Reading mutations in a minibinder against ribonuclease P protein component 1

The surface this binder covers is built around an exposed strand edge, with nonpolar side chains beside it and charged ones around the rim. It belongs to ribonuclease P protein component 1 from Thermoproteota, and the sequence shown may be just one domain. All structures and binding outcomes here are computed, and none is measured.

Target sequence: MKINKKNLIYHEIIGLYVCIVKHLDPSIEGKCGKILYETKNTIIIETNKGKATILKKGAIFEIKIDNERVVVLGDNLIGRPEDRIKKILK

Starting binder, 81 residues: GRYRFILEAANGELIADEIREVSSDEEITEAMMEIWMREAGVTDEEKEASKPTGGLLAYFLANKRLVAKYGNPYNMTIKRQ

Computed backbone of the complex, before any changes:
């Protein structure tokens, strides 16, 4: 299944390019990188200054899919991918 | 440059579709936040209350209202023209 803006929050996001548009911690706003892996509550991204661990809660992310920037709230990405996909079972 | 800001309901219904001339990442963020808050009906009092958080509180309030109106997930996308 191809990732798109409608299924993003239910999909594994490892490998996608992300920028932090807004965050409760303003010191990380503007950081960008490829998502290396994720936990329930964080993503780990490869920035030009090294790896950064970013808390999902309280964040607004911009994820590049094709030639678009998809804006997604980090609160909608809480959980591991396998747990997020369970929300589709309606 | 020229950027297109698209806000869509969960069912694909178009909520907003605007092109704006913006010259920096800061202006892109400001335009995005303005559109979200406008479509969510965020008041000037709520925006003022959000200032200590750099506008983030108003943003999450906007999200809560838009989810209630248009479903989850509603979508915001930004395209370089």
């Amino acid at each position: 299944m191809k990732i798109n803006k409608k299924n993003l929050i239910y999909h594994e996001i490892i490998g996608l390019y992300v920028c932090i548009v807004k965050h409760l911690d303003p010191s990380i706003e503007g950081k960008c990188g490829k998502i290396l892996y994720e936990t329930k509550n964080t993503i780990i991204i490869e920035t030009n200054k090294g790896k950064a661990t970013i808390l999902k809660k309280g964040a607004i992310f911009e994820i590049k899919i094709d030639n678009e920037r998809v804006v997604v709230l980090g609160d909608n990405l809480i959980g591991r991918p396998e747990d997020r996909i369970k929300k589709i079972l309606k | 440059g020229r950027y297109r800001f698209i806000l869509e309901a969960a069912n694909g219904e178009l909520i907003a579709d605007e092109i704006r001339e913006v010259s920096s990442d800061e202006e892109i963020t400001e335009a995005m936040m303005e559109i979200w808050m406008r479509e969510a009906g965020v008041t000037d009092e709520e925006k003022e209350a959000s200032k200590p958080t750099g506008g983030l509180l108003a943003y999450f309030l906007a999200n809560k209202r838009l989810v209630a109106k248009y479903g989850n997930p509603y979508n915001m996308t930004i395209k370089r023209q």

The binder's third strand pairs with the target's backbone at R69 and V71, while its first and third helices cover target residues including K22, L24, I60, V71 and L73. Each mutant is compared with the parent, meaning the best design so far.

1. What happens with Y to M at position 59, in the binder's third helix? The mutant scores above the starting design and becomes the parent. Tyrosine rests against target I60, whereas methionine reaches both I60 and L73, suggesting that a flexible nonpolar chain fits this patch more closely. Elsewhere, binder N63 gains a hydrogen bond to target N76, and binder G54 loses its backbone bond to target K22.

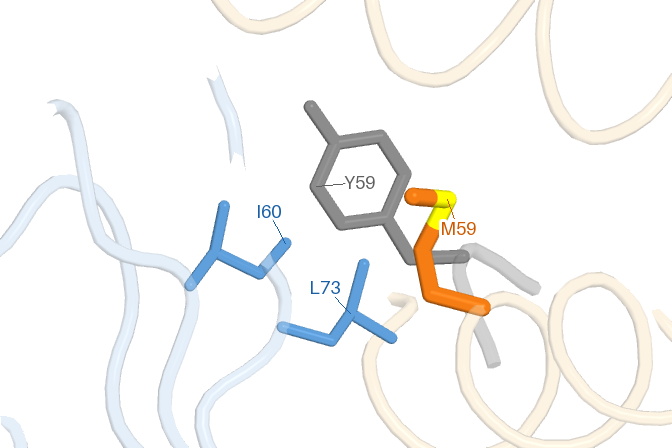
Y to M at position 59, with the old side chain in gray, the new one in orange and target I60 and L73 in blue. The close-ups each come from a single predicted structure, whose polar contacts are dashed; only those that persist from model to model count as bonds in the text.

2. Does M to V at position 76, in the third strand, make a difference? Predicted binding is about the same, so the parent stays. Both residues make a backbone hydrogen bond with target V71. Strand pairing uses main-chain atoms, which may be why the smaller side chain is tolerated.

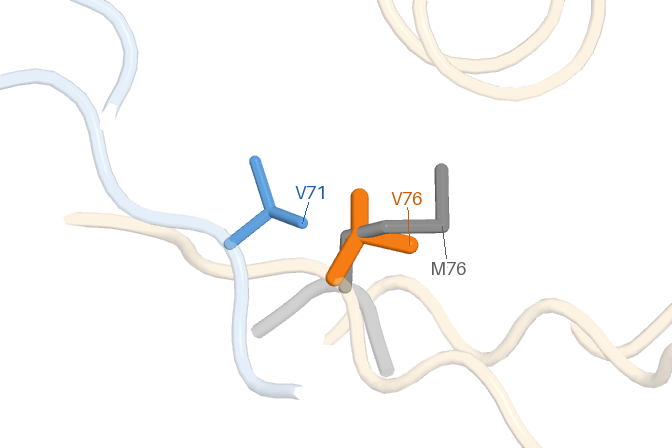
M to V at position 76, beside target V71.

3. How does the third strand take N to D at position 75 together with I to W at position 78? The pair is predicted to impair binding severely and is dropped. D75 lies closer against target K5 and V70 than asparagine does. W78 touches target E62, R69 and V71, but lacks isoleucine's backbone hydrogen bond to R69. The bulky ring may disturb strand pairing, although the two mutations are not tested separately.

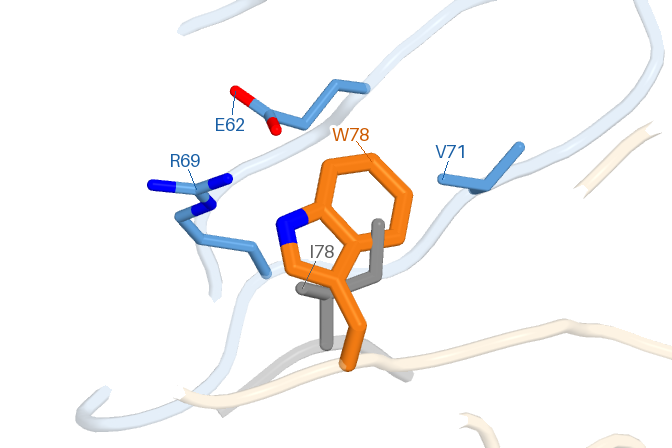
I to W at position 78, with target E62, R69 and V71.

4. What about F to Y at position 60, in the third helix, with T to I at position 77, in the third strand? This mutant scores level with the parent and is not kept. Phenylalanine contacts target L24 and G58; tyrosine trades L24 for D75 and hydrogen bonds to the target backbone at G58 and A59. I77 settles against target K5 and E68, which threonine only grazes. New hydrogen bonds replace bonds to water, so they need not bring a net gain.

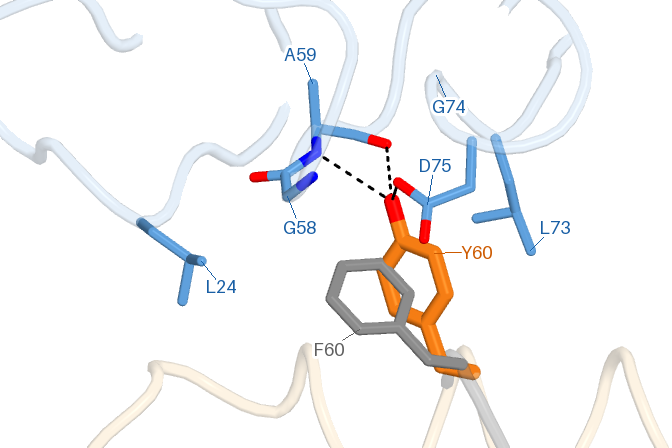
F to Y at position 60, among target L24, G58, A59 and D75.

5. What follows from E to Y at position 8, in the first strand, plus D to E at position 25, in the first helix? By the model, the mutant is more likely to bind, and both mutations carry forward. Position 8 gives up a salt bridge with target K5, instead bonding to its backbone and lying along K5 and K6. E25 forms a salt bridge with target R69, where the shorter aspartate has no lasting contact. Either mutation could account for the gain.

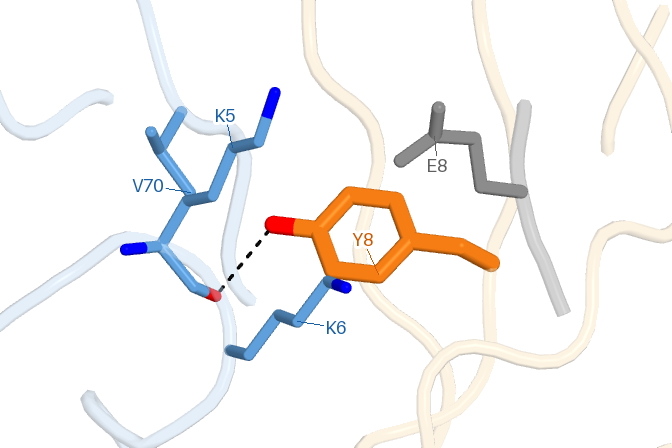
E to Y at position 8, near target K5, K6 and V70.

6. How does Y to Q at position 8 compare? The prediction hardly moves, and the parent keeps Y8. Glutamine only brushes target K5 and K6, without tyrosine's hydrogen bond, while binder M59 picks up target L73. The aromatic ring therefore seems dispensable at this spot.

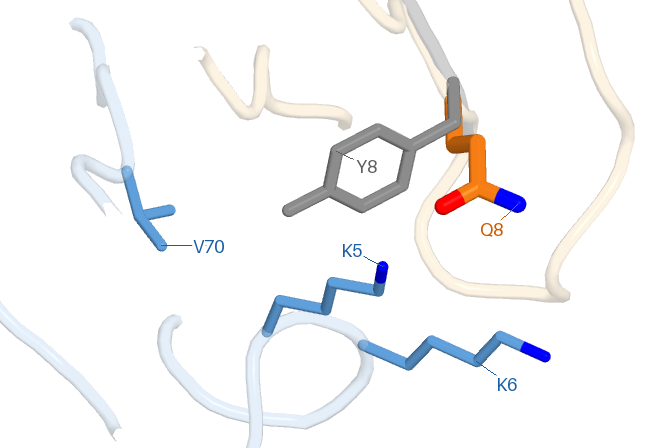
Y to Q at position 8, with target K5, K6 and V70.

7. What does I to K at position 78 do in the third strand? It is predicted to impair binding, so I78 stays. Isoleucine pairs with the backbone of target R69 and leans on V71. Lysine holds no stable contact, and the binder sits on the target differently. A charged chain probably cannot replace the nonpolar packing that helps hold this strand in place.

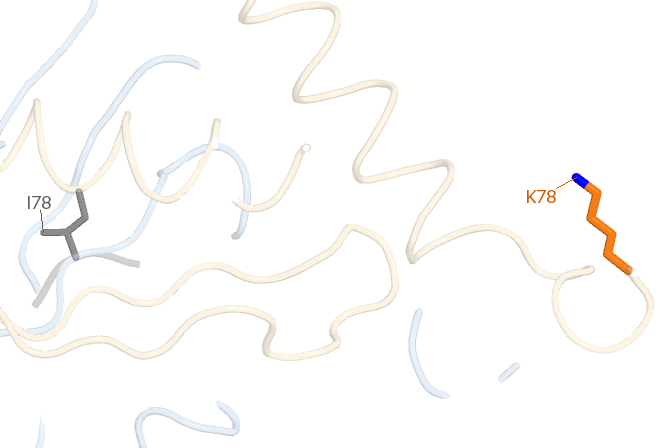
I to K at position 78, with the old binder laid onto the new pose.

8. Two loop mutations come together, A to D at position 10 and P to T at position 73: what is the result? The mutant scores below the parent and is set aside. Alanine touches target Y10, but aspartate finds no steady partner. Threonine keeps proline's contact with target N76 and loses the one with I9. Both mutations give up nonpolar packing, a plausible cost that cannot be assigned to either alone.

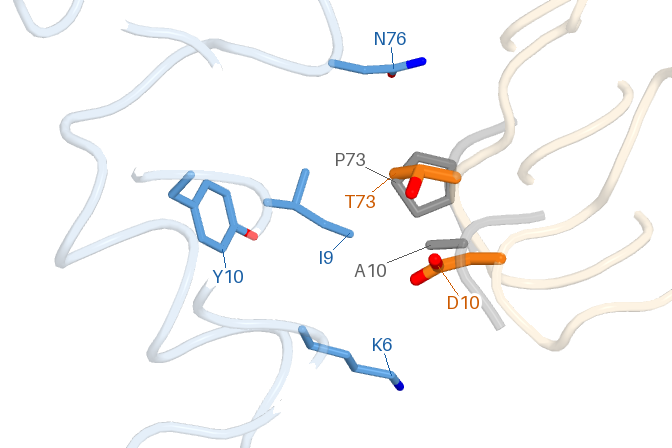
A to D at position 10 and P to T at position 73, with target K6, I9, Y10 and N76.

9. Where does Y to V at position 74, in the third strand, leave the design? It scores above the parent and takes its place. Both side chains merely skim target N76, so local contacts do not explain the result. Elsewhere, binder M59 and K79 gain contacts with target L73 and E68, respectively, while binder N75 and T77 lose packing. Valine's general preference for strands may contribute.

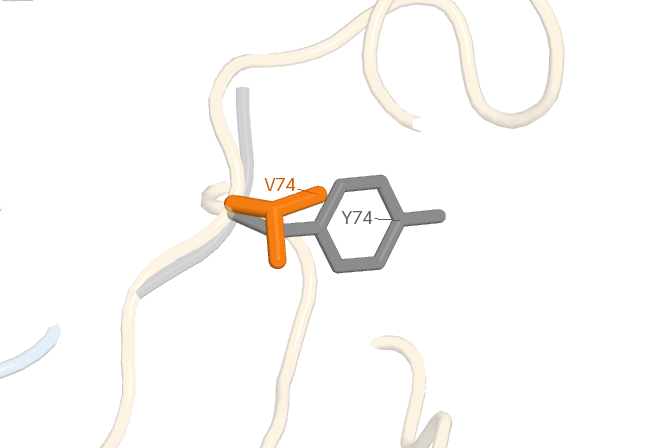
Y to V at position 74 of the binder.

10. What is the effect of E to S at position 25 with F to R at position 60, in the first and third helices? The model finds binding about as likely as before, and neither is retained. Serine loses the salt bridge to target R69. Arginine leaves target L24 and forms a salt bridge with D75, but also approaches the target's positive K57. Gains and losses may cancel, or both mutations may matter little.

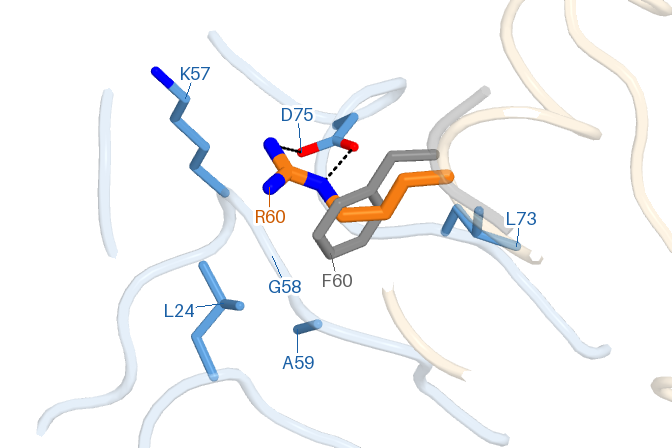
F to R at position 60, among target L24, K57, G58 and D75.

11. How does the binder fare with I to D at position 28, in the first helix, and M to Y at position 76, in the third strand? It scores far below the parent, which stands. D28 replaces packing against target R69 with a salt bridge, while binder E25 loses its own bridge to that arginine. Y76 keeps the backbone bond to target V71 and adds packing there, but binder W36 loses V71 and binder M59 loses target L73. The new contacts appear to displace existing ones, though neither mutation is isolated.

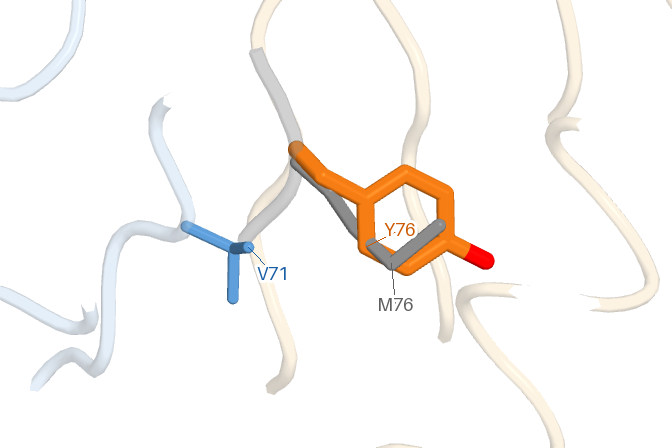
M to Y at position 76, beside target V71.

12. What comes of F to I at position 60, in the third helix, with N to A at position 75, in the third strand? Together they are predicted to improve binding, making this the new parent. Isoleucine keeps the contact with target L24 and lets go of G58. Alanine sits against target V72, which asparagine only grazes, and binder A10 now reaches target I88. Compact nonpolar side chains may seat the binder better, but the credit belongs to the pair.

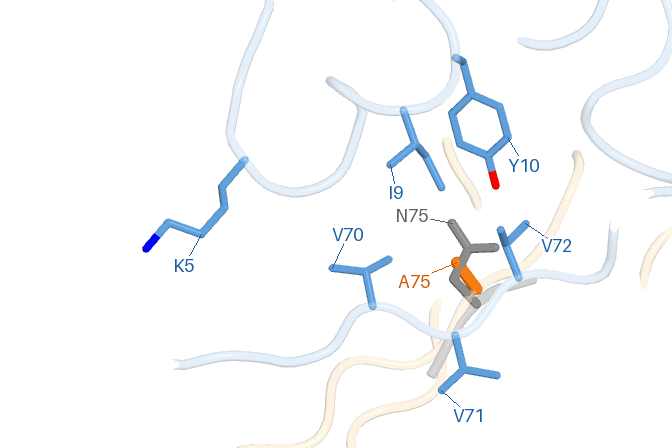
N to A at position 75, with target K5, I9, V71 and V72 among its neighbors.

13. How does the third strand respond to A to T at position 75 and I to V at position 78? Binding is less likely, by the model, and both are discarded. T75 keeps target V72 and adds I9. V78 preserves the backbone bond to target R69 but loses isoleucine's packing against R69 and V71. That loss is a possible cause, although threonine may share the responsibility.

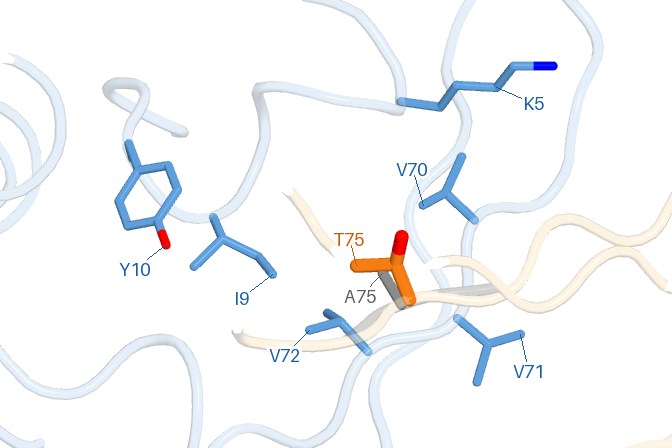
A to T at position 75, near target I9, Y10 and V72.

14. Does Y to I at position 8, in the first strand, shift the prediction? The two designs score about equally, so Y8 remains. Isoleucine still rests on target K6 but lacks the hydrogen bond that tyrosine makes to its backbone in this parent. As with glutamine, losing tyrosine's bond seems to cost little.

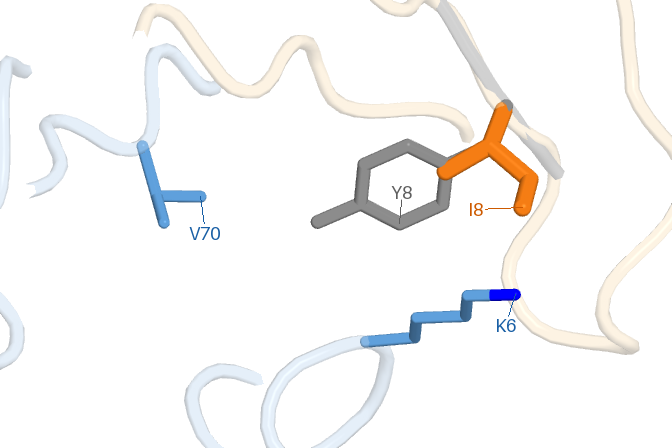
Y to I at position 8, with target K6 and V70.

15. What about A to R at position 10, in a loop, alongside I to L at position 78, in the third strand? The combination is predicted to impair binding and goes no further. R10 keeps contact with target Y10 and I88 and adds a hydrogen bond to that tyrosine. L78 makes the same contacts as isoleucine. The mutated sites offer no clear explanation, but binder Y8 loses target K6 and binder A75 loses target V72, hinting at a shift nearby.

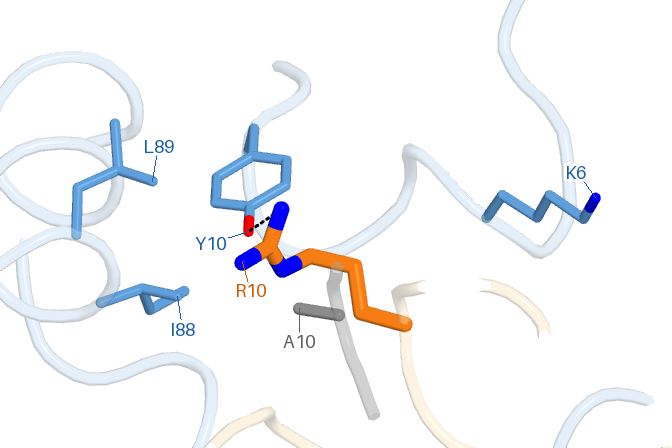
A to R at position 10, with target K6, Y10, I88 and L89.

16. What does I to E at position 60 do in the binder's third helix? This mutant scores below the parent, and isoleucine is retained. The contact with target L24 disappears, and glutamate lies near the target's negative D75. Charge repulsion is a reasonable inference, since the tyrosine and arginine mutants also lose L24 without an overall penalty, albeit with a second mutation each.

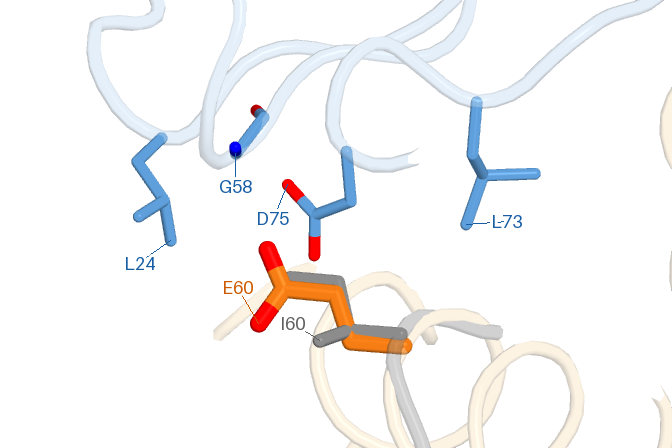
I to E at position 60, among target L24, G58, L73 and D75.

17. How does M to I at position 32, in the first helix, turn out? The mutant is less likely to bind, by the model, and M32 stays. Both residues touch target V71, so that contact alone does not explain the difference. Farther away, binder A10 loses target I88, and binder Y8 moves from target K6 to K5. A branched side chain may fit this helical site less comfortably than flexible methionine.

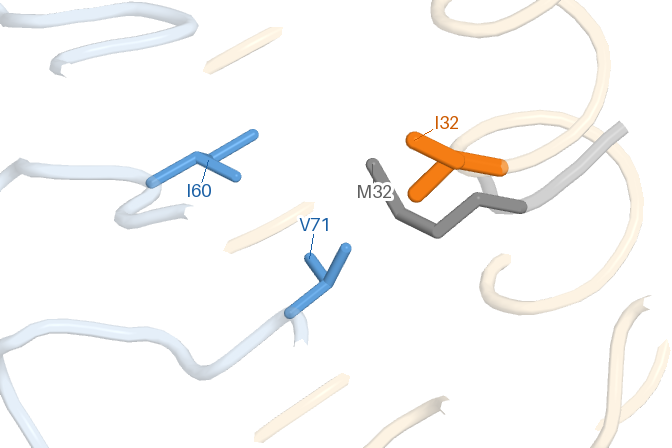
M to I at position 32, beside target I60 and V71.

The best design overall is mutant 12, which scores far above the starting binder. It carries E to Y at position 8, D to E at position 25, Y to M at position 59, F to I at position 60, Y to V at position 74 and N to A at position 75.

Final binder: GRYRFILYAANGELIADEIREVSSEEEITEAMMEIWMREAGVTDEEKEASKPTGGLLAMILANKRLVAKYGNPVAMTIKRQ

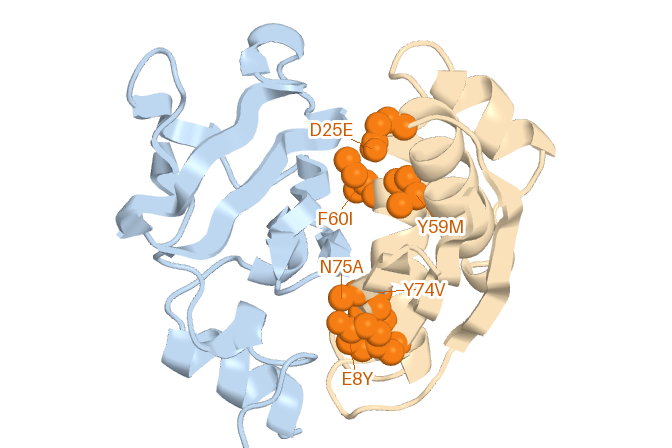
The final complex, with the target in pale blue, the binder in pale orange and side chains that differ from the start as orange spheres.

For this target, the predictions favor a paired strand backed by nonpolar packing. Binder positions 76 and 78 bond to the backbone of target V71 and R69. Position 76 accepts methionine or valine, while position 78 appears to prefer isoleucine: every mutant replacing it falls behind, though only lysine is tested alone. Binder M32, W36, L56 and M59 cover the patch formed by target I60, V71 and L73, with methionine favored over isoleucine at 32 and over tyrosine at 59.

Around that core, the favored binder has valine at 74 and, on evidence from paired mutations, alanine at 10 and 75, isoleucine at 60, proline at 73 and glutamate at 25 facing target R69. Position 8 is permissive, taking tyrosine, glutamine or isoleucine. The predictions discourage an acid at 60 beside target D75, a charged or very bulky residue at 78, and new contacts that come at the expense of strand pairing or the existing packing on target V71 and L73.